Engineer: The target is the energy transducer TonB from Burkholderiaceae: MSGLDQYKVAAAQRVTEVNAREITPGNPQPMLRSVVSLEYWVDRGGNVTRVALYRSNGDHEAERIAIASLRRASPLPAPSRALVDSSGRVRAVETWLFNNDGRYQLRSVAAPQIDGQ

The starting minibinder is: MTEKEKYVKRMMEAVALYPEIDEASLEEAERILENQYRFLLRQVSGEAAEVAEKEYEEIKRRFRAAEEER

Co-folded model of the target and the binder:
């Protein structure tokens, strides 16, 4: 697993921890309401400096929830110096997988569905 | 388009994004697609069911095309 992949897991764990009441418990549900992918940029201190919509199925409520959850979790873990680009930032993509009740899981920390679906 | 039809379209389109974002197996994505489609058909009829069917057929074509690119 690359250093960026390890960072994304740590960042997703932070987002999950901060937003625990919004997280789907257990395995991802087989029925998806929405998928939202966000680009985000993090500085050396872990501050989220920019968020952009990367991909979405057009559920604007889910888009707002995803953006808010990421901003609420700032600061994220500080990235290692090896990951920081010439602008002093790390760019990553994270995906929110929303179920019907409006809760979600983050792709970087979601377990694959092996049993039942 | 009615609110029900928009909801159906969004739910079908969510599964279309799954393999491109997640890099999940196409077999798993097809199972998710089939489950989503069957769920919607139990809840809707008429024009909303036609939207679900249209989206299902298009997404199935995309999954098969992606599998052949592998």
């Amino acid at each position: 697993m690359s250093g960026l992949d390890q960072y994304k897991v740590a960042a997703a764990q932070r987002v999950t921890e901060v937003n625990a009441r919004e997280i789907t418990p257990g395995n991802p549900q087989p029925m998806l309401r929405s998928v939202v992918s966000l680009e985000y940029w993090v500085d050396r201190g872990g501050n989220v400096t920019r968020v952009a919509l990367y991909r979405s199925n057009g559920d604007h409520e889910a888009e707002r929830i995803a953006i808010a959850s990421l901003r609420r979790a700032s600061p994220l873990p500080a990235p290692s110096r090896a990951l920081v680009d010439s602008s002093g930032r790390v760019r990553a993509v994270e995906t929110w997988l929303f179920n019907n009740d409006g809760r979600y899981q983050l792709r970087s920390v979601a377990a694959p569905q092996i049993d039942g679906q | 388009m009615t609110e029900k039809e928009k909801y159906v379209k969004r739910m079908m389109e969510a599964v279309a994004l799954y393999p491109e974002i997640d890099e999940a197996s196409l077999e798993e994505a097809e199972r998710i697609l089939e489950n989503q489609y069957r769920f919607l058909l139990r809840q809707v009829s008429g024009e909303a069911a036609e939207v679900a069917e249209k989206e299902y057929e298009e997404i199935k074509r995309r999954f098969r095309a992606a599998e052949e690119e592998r």

Analyst: All structures and binding effects here are inferred by computation rather than observed.

Engineer: What does Ala14His do in the binder's first helix?

Analyst: Predicted affinity falls, so the starting design remains the parent sequence. Neither version can be placed reliably on the target, so contacts offer no explanation.

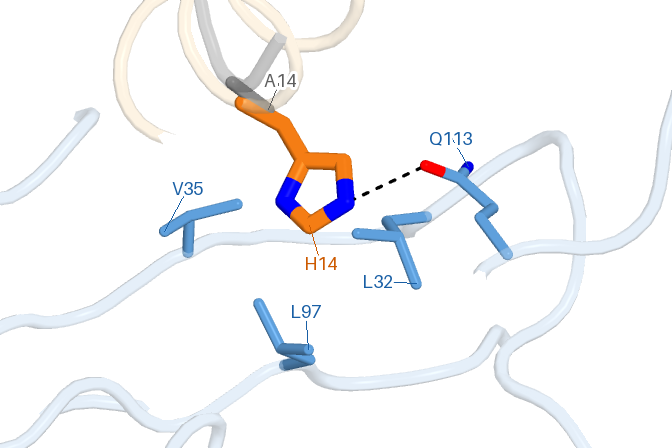
Ala14His near target Leu32, Val35 and Leu97, with the old binder overlaid on the new pose (old side chain gray, new orange, target residues blue). These views use one predicted model apiece and draw its polar contacts as dashes; the discussion ignores those that don't recur across predictions.

Engineer: What about Ile21Arg in helix 2, with Asn35Trp and Arg42Leu in helix 3?

Analyst: Together they are expected to hurt, and are dropped. The binding position stays uncertain, and no single edit can be blamed.

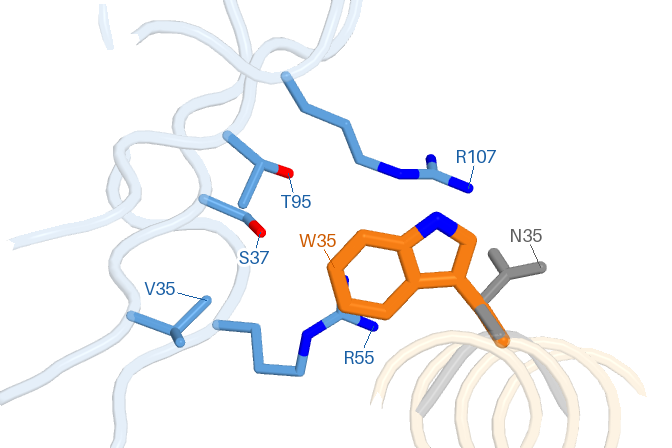
Asn35Trp with target Val35, Arg55 and Thr95, the old binder overlaid on the new pose.

Engineer: And Arg10Ala, Glu13Asp and Ala14Asn, all in helix 1?

Analyst: Predicted affinity is lower, so the parent sequence stays. This mutant also lacks a dependable interface to interpret.

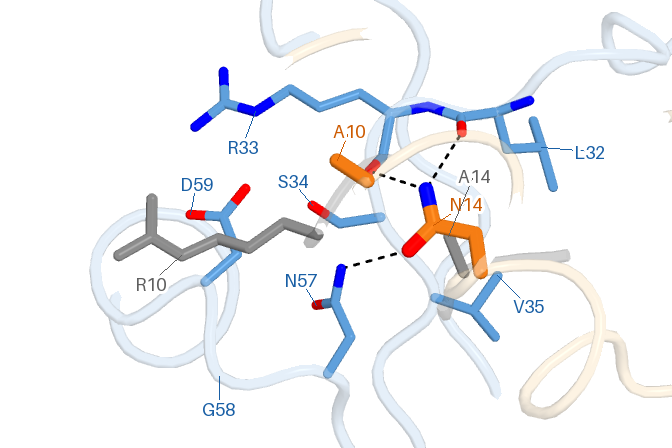
Ala14Asn and Arg10Ala with target Ser34, Val35, Asn57 and Asp59.

Engineer: How does Gln36Asp in helix 3 fare?

Analyst: It is expected to reduce affinity and is discarded. The side chain becomes shorter and negatively charged, but what it faces is uncertain.

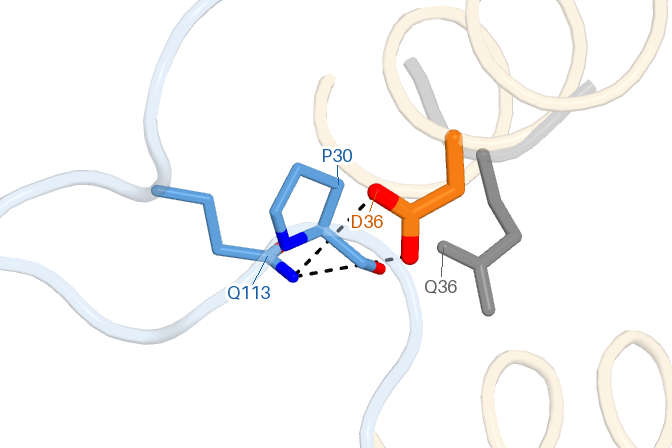
Gln36Asp with target Pro30 and Gln113, the old binder overlaid on the new pose.

Engineer: What happens with Met11Arg in helix 1?

Analyst: Predicted affinity rises sharply, and this mutant becomes the parent sequence. With methionine, the binder has no clear placement. Arg11 lies along target Met31, Leu32 and Arg33, and hydrogen-bonds to the Met31 backbone and to Asn100. Arginine probably suits this site because its long stem can pack while its charged tip donates hydrogen bonds, linking two target loops.

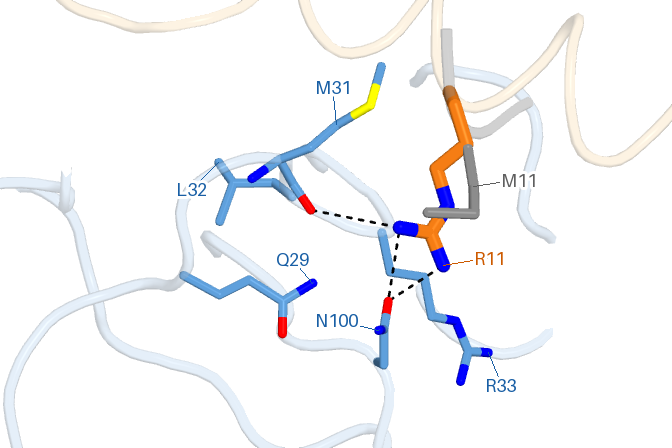
Met11Arg with target Met31, Leu32, Arg33 and Asn100.

Engineer: And Arg11Trp at the same position?

Analyst: That is predicted to destabilize the complex greatly, so arginine stays. Tryptophan touches only target Met31, both hydrogen bonds disappear, and binder Leu40 loses its contact with Met31. A bulky ring apparently cannot replace a flexible, charged donor.

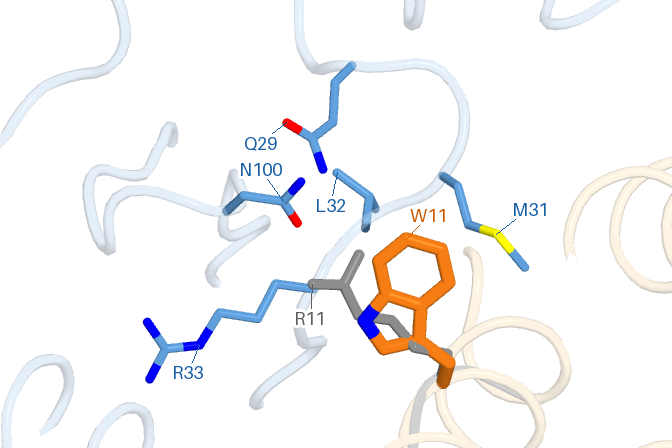
Arg11Trp with target Met31, Leu32, Arg33 and Asn100.

Engineer: What about Met12Gln, next door?

Analyst: Predicted affinity is far lower, and the edit is rejected. Binder Met12 only grazes target Met31, yet with glutamine the binder's placement becomes unreliable. So faint a contact does not explain this; methionine may support the binder's own fold.

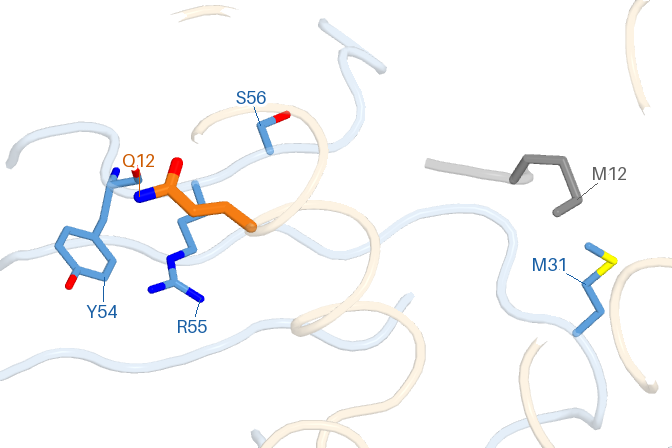
Met12Gln overlaid on the parent's pose, with target Met31, Tyr54, Arg55 and Ser56.

Engineer: Suppose Arg10Ser and Arg11Gln come together with Arg42Phe.

Analyst: They are expected to hurt badly, so all three arginines remain. In the parent sequence, the Arg10 backbone hydrogen-bonds to target Asn57, and Arg10 also touches Asp59. Binder Arg11 links target Met31 and Asn100, while Arg42 hydrogen-bonds to the backbone of target Gly116. The mutant has no dependable binding position. Losing Arg11 is a plausible cause, but it is not isolated here.

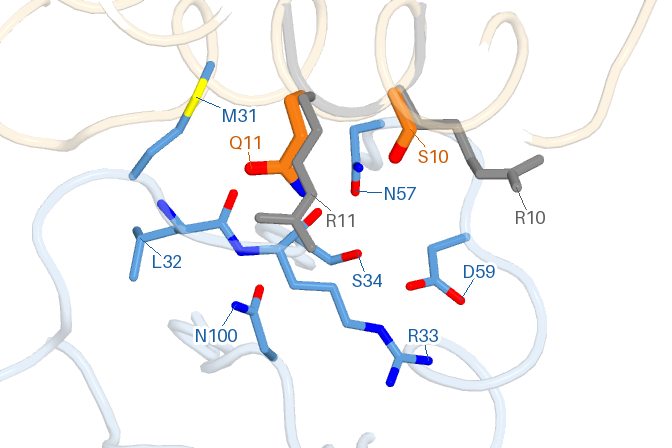
Arg11Gln and Arg10Ser overlaid on the parent's pose, with target Met31, Asn57, Asp59 and Asn100.

Engineer: What does Ile21Val do in helix 2?

Analyst: It is expected to enhance affinity and joins the parent sequence. Valine is one carbon smaller, but neither residue consistently touches the target, so contacts leave the gain unexplained.

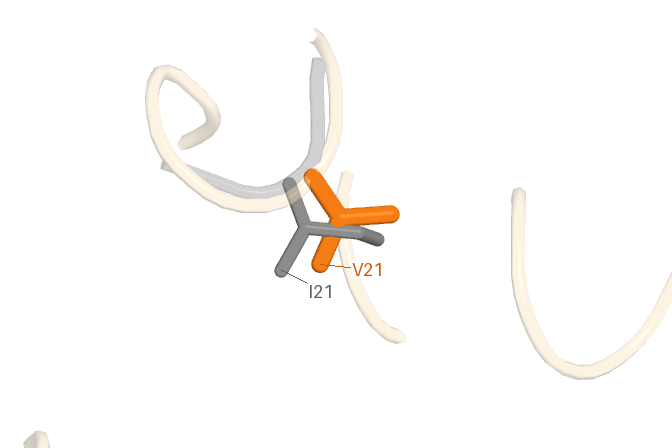
Ile21Val, with no target residue near enough to show.

Engineer: How about Ile32Leu and Glu34Gly in helix 3, plus Glu50Lys in helix 4?

Analyst: Predicted affinity falls, and none is kept. These positions make no lasting target contact before or after, but the binder shifts. Its Arg11 trades packing against target Met31 for a hydrogen bond to the target's Leu32 backbone. Binder Asp22 loses its salt bridge to target Arg55, and Gln36 its hydrogen bond to the backbone of target Pro30.

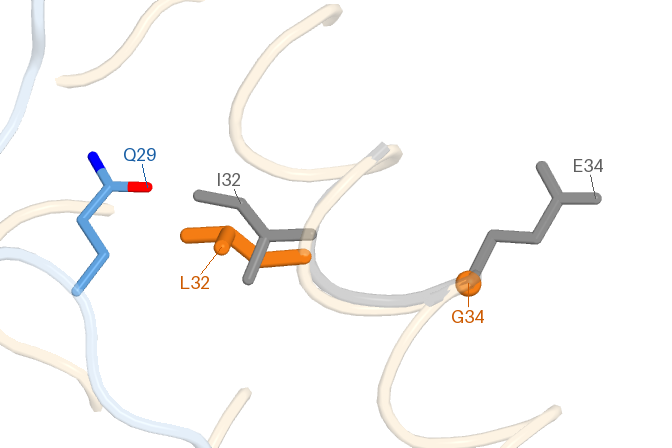
Ile32Leu and Glu34Gly with target Gln29, the old binder overlaid on the new pose.

Engineer: And Ile32Leu alone?

Analyst: It is predicted to destabilize the complex, so isoleucine stays. The leucine gains a contact with target Pro30, but the binder moves. Arg11 makes the same trade, and binder Glu20 pairs with target Arg55. Binder Tyr18 meets target Leu97 while losing its contact with Val35 and its hydrogen bond to the target's Leu32 backbone. The new contacts seem not to repay the lost ones.

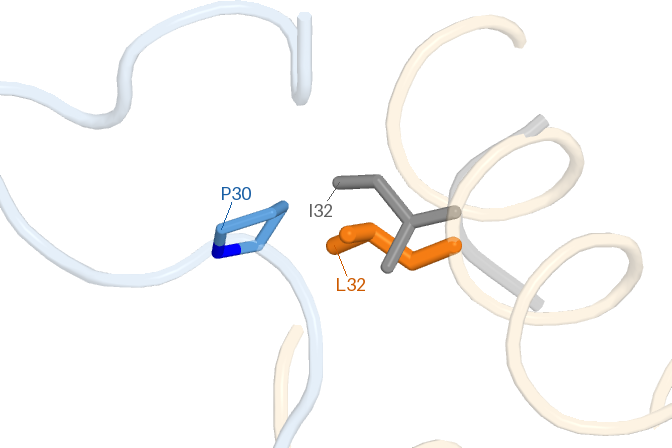
Ile32Leu with target Pro30, the old binder overlaid on the new pose.

Engineer: What comes of Ala24Leu, in a binder loop?

Analyst: Predicted affinity falls steeply, and alanine is retained. Neither residue holds a target contact, but the larger one may rearrange the loop, since the binder shifts. Its Glu20 pairs with target Arg55, and its Val21 and Asp22 gain polar contacts with target Arg107. However, binder Pro19 leaves target Leu97 and Arg107, and Arg11 no longer rests against target Met31.

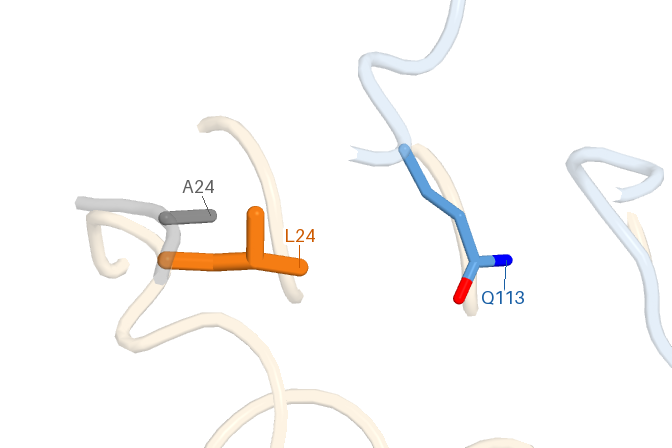
Ala24Leu with target Gln113, the old binder overlaid on the new pose.

Engineer: What about Asn35Asp in helix 3?

Analyst: It is expected to reduce affinity greatly and is dropped. Binder Asn35 has no persistent target partner, yet aspartate leaves the binding position uncertain. Contacts do not explain it, though the similar shapes suggest that the added charge matters.

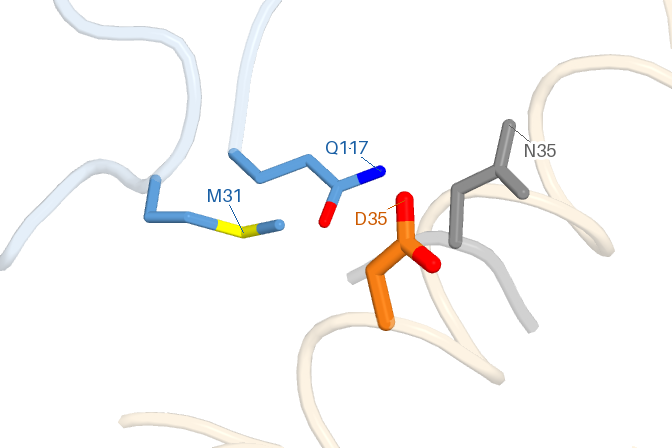
Asn35Asp with target Met31 and Gln117.

Engineer: And Arg11Lys and Glu13Leu in helix 1, with Glu23Gln in helix 2?

Analyst: Predicted affinity is about unchanged, so the parent sequence stands. Like arginine, Lys11 touches target Met31 and Arg33 and hydrogen-bonds to Asn100. It loses the Leu32 contact but bonds to the Met31 backbone, which Arg11 no longer does in this parent. Binder Tyr7 also gains a hydrogen bond to target Asn100. Leu13 rests against target Asn57 as glutamate does, while Gln23 reduces a salt bridge with target Arg107 to a glancing touch. Lysine looks workable, although gains and losses may cancel.

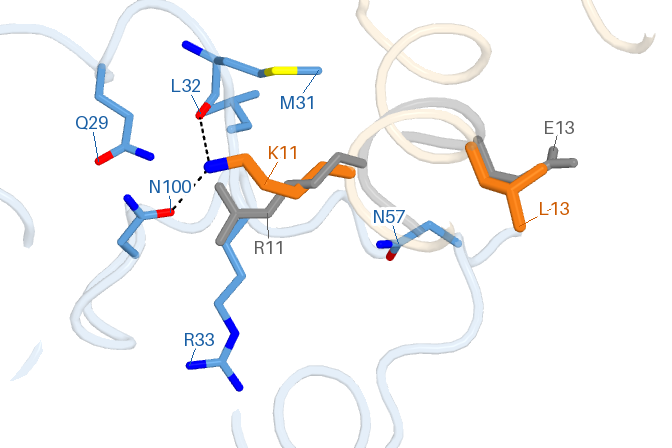
Arg11Lys and Glu13Leu with target Met31, Arg33, Asn57 and Asn100.

Engineer: What do Leu17Ile, Asp22Met and Phe39Tyr do, in helices 1, 2 and 3 respectively?

Analyst: Predicted affinity is higher, and all three enter the parent sequence. Ile17 keeps leucine's contacts with target Val35, Arg55 and Ser56 but leaves Asn57. Met22 lies against target Arg55 in place of the salt bridge, and Tyr39 keeps phenylalanine's contacts with target Pro30, Met31 and Gly116. Binder Ala14 now reaches target Val35, and binder Pro19 reaches target Thr95. Closer packing over the target's strands may be the reason, but no single edit can take the credit.

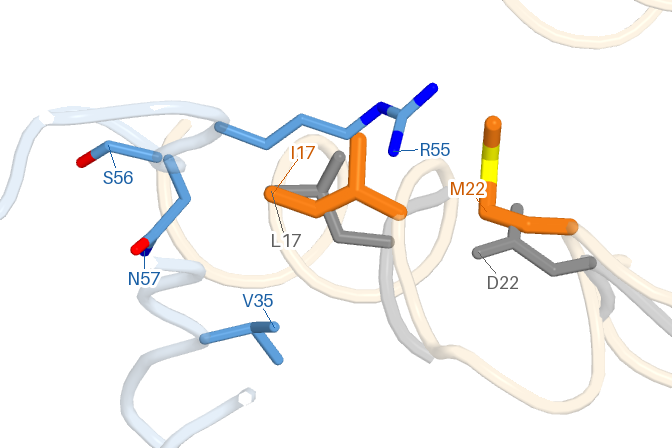
Leu17Ile and Asp22Met with target Val35, Arg55, Ser56 and Asn57.

Engineer: How does Arg11Phe fare in this background?

Analyst: It is expected to hurt severely, so Arg11 stays. Phenylalanine keeps only target Met31, losing Arg33 and the hydrogen bond to Asn100. Binder Gln43 gains a contact with Met31, but Gln36 loses its own, and both Tyr18 and Gln36 lose their hydrogen bonds to the target backbone. As with tryptophan, a ring here seems to disrupt contacts well beyond its own position.

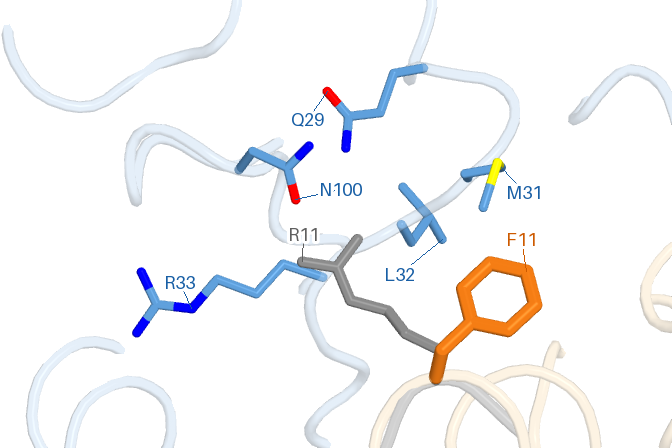
Arg11Phe with target Met31, Leu32, Arg33 and Asn100.

Engineer: Which design is best overall?

Analyst: The one carrying Met11Arg, Leu17Ile, Ile21Val, Asp22Met and Phe39Tyr. Its predicted affinity is far higher than the starting design's, and its interface is modelled with confidence.

Its sequence is: MTEKEKYVKRRMEAVAIYPEVMEASLEEAERILENQYRYLLRQVSGEAAEVAEKEYEEIKRRFRAAEEER

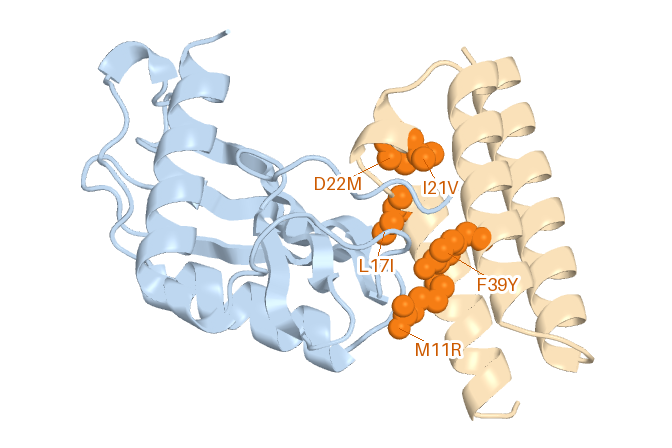
The whole final complex, with the target pale blue, the binder pale orange and side chains that differ from the start as orange spheres.

Engineer: So what does this target want from a binder?

Analyst: Above all, the predictions favor a long, positively charged hydrogen-bond donor at binder position 11, lying along target Met31 and Arg33 and reaching Asn100. Arginine has the clearest support, and lysine may serve.

They also favor nonpolar packing over the target's strands. Binder Ala14, Ile17 and Tyr18 cover target Val35, Pro19 meets target Thr95 and Leu97, and Met22 rests on target Arg55. From helix 3, Tyr39 and Leu40 contact the target loop at Met31. Around these patches, binder Tyr18, Gln36 and Arg42 hydrogen-bond to the target backbone, and Glu23 pairs with target Arg107, though these contributions are not isolated.

The predictions disfavor aromatic rings at position 11, as well as Met12Gln, Ala24Leu, Ile32Leu and Asn35Asp. Those four alter residues with little or no target contact, yet they shift or unsettle the modelled complex, so positions beside the interface need care too.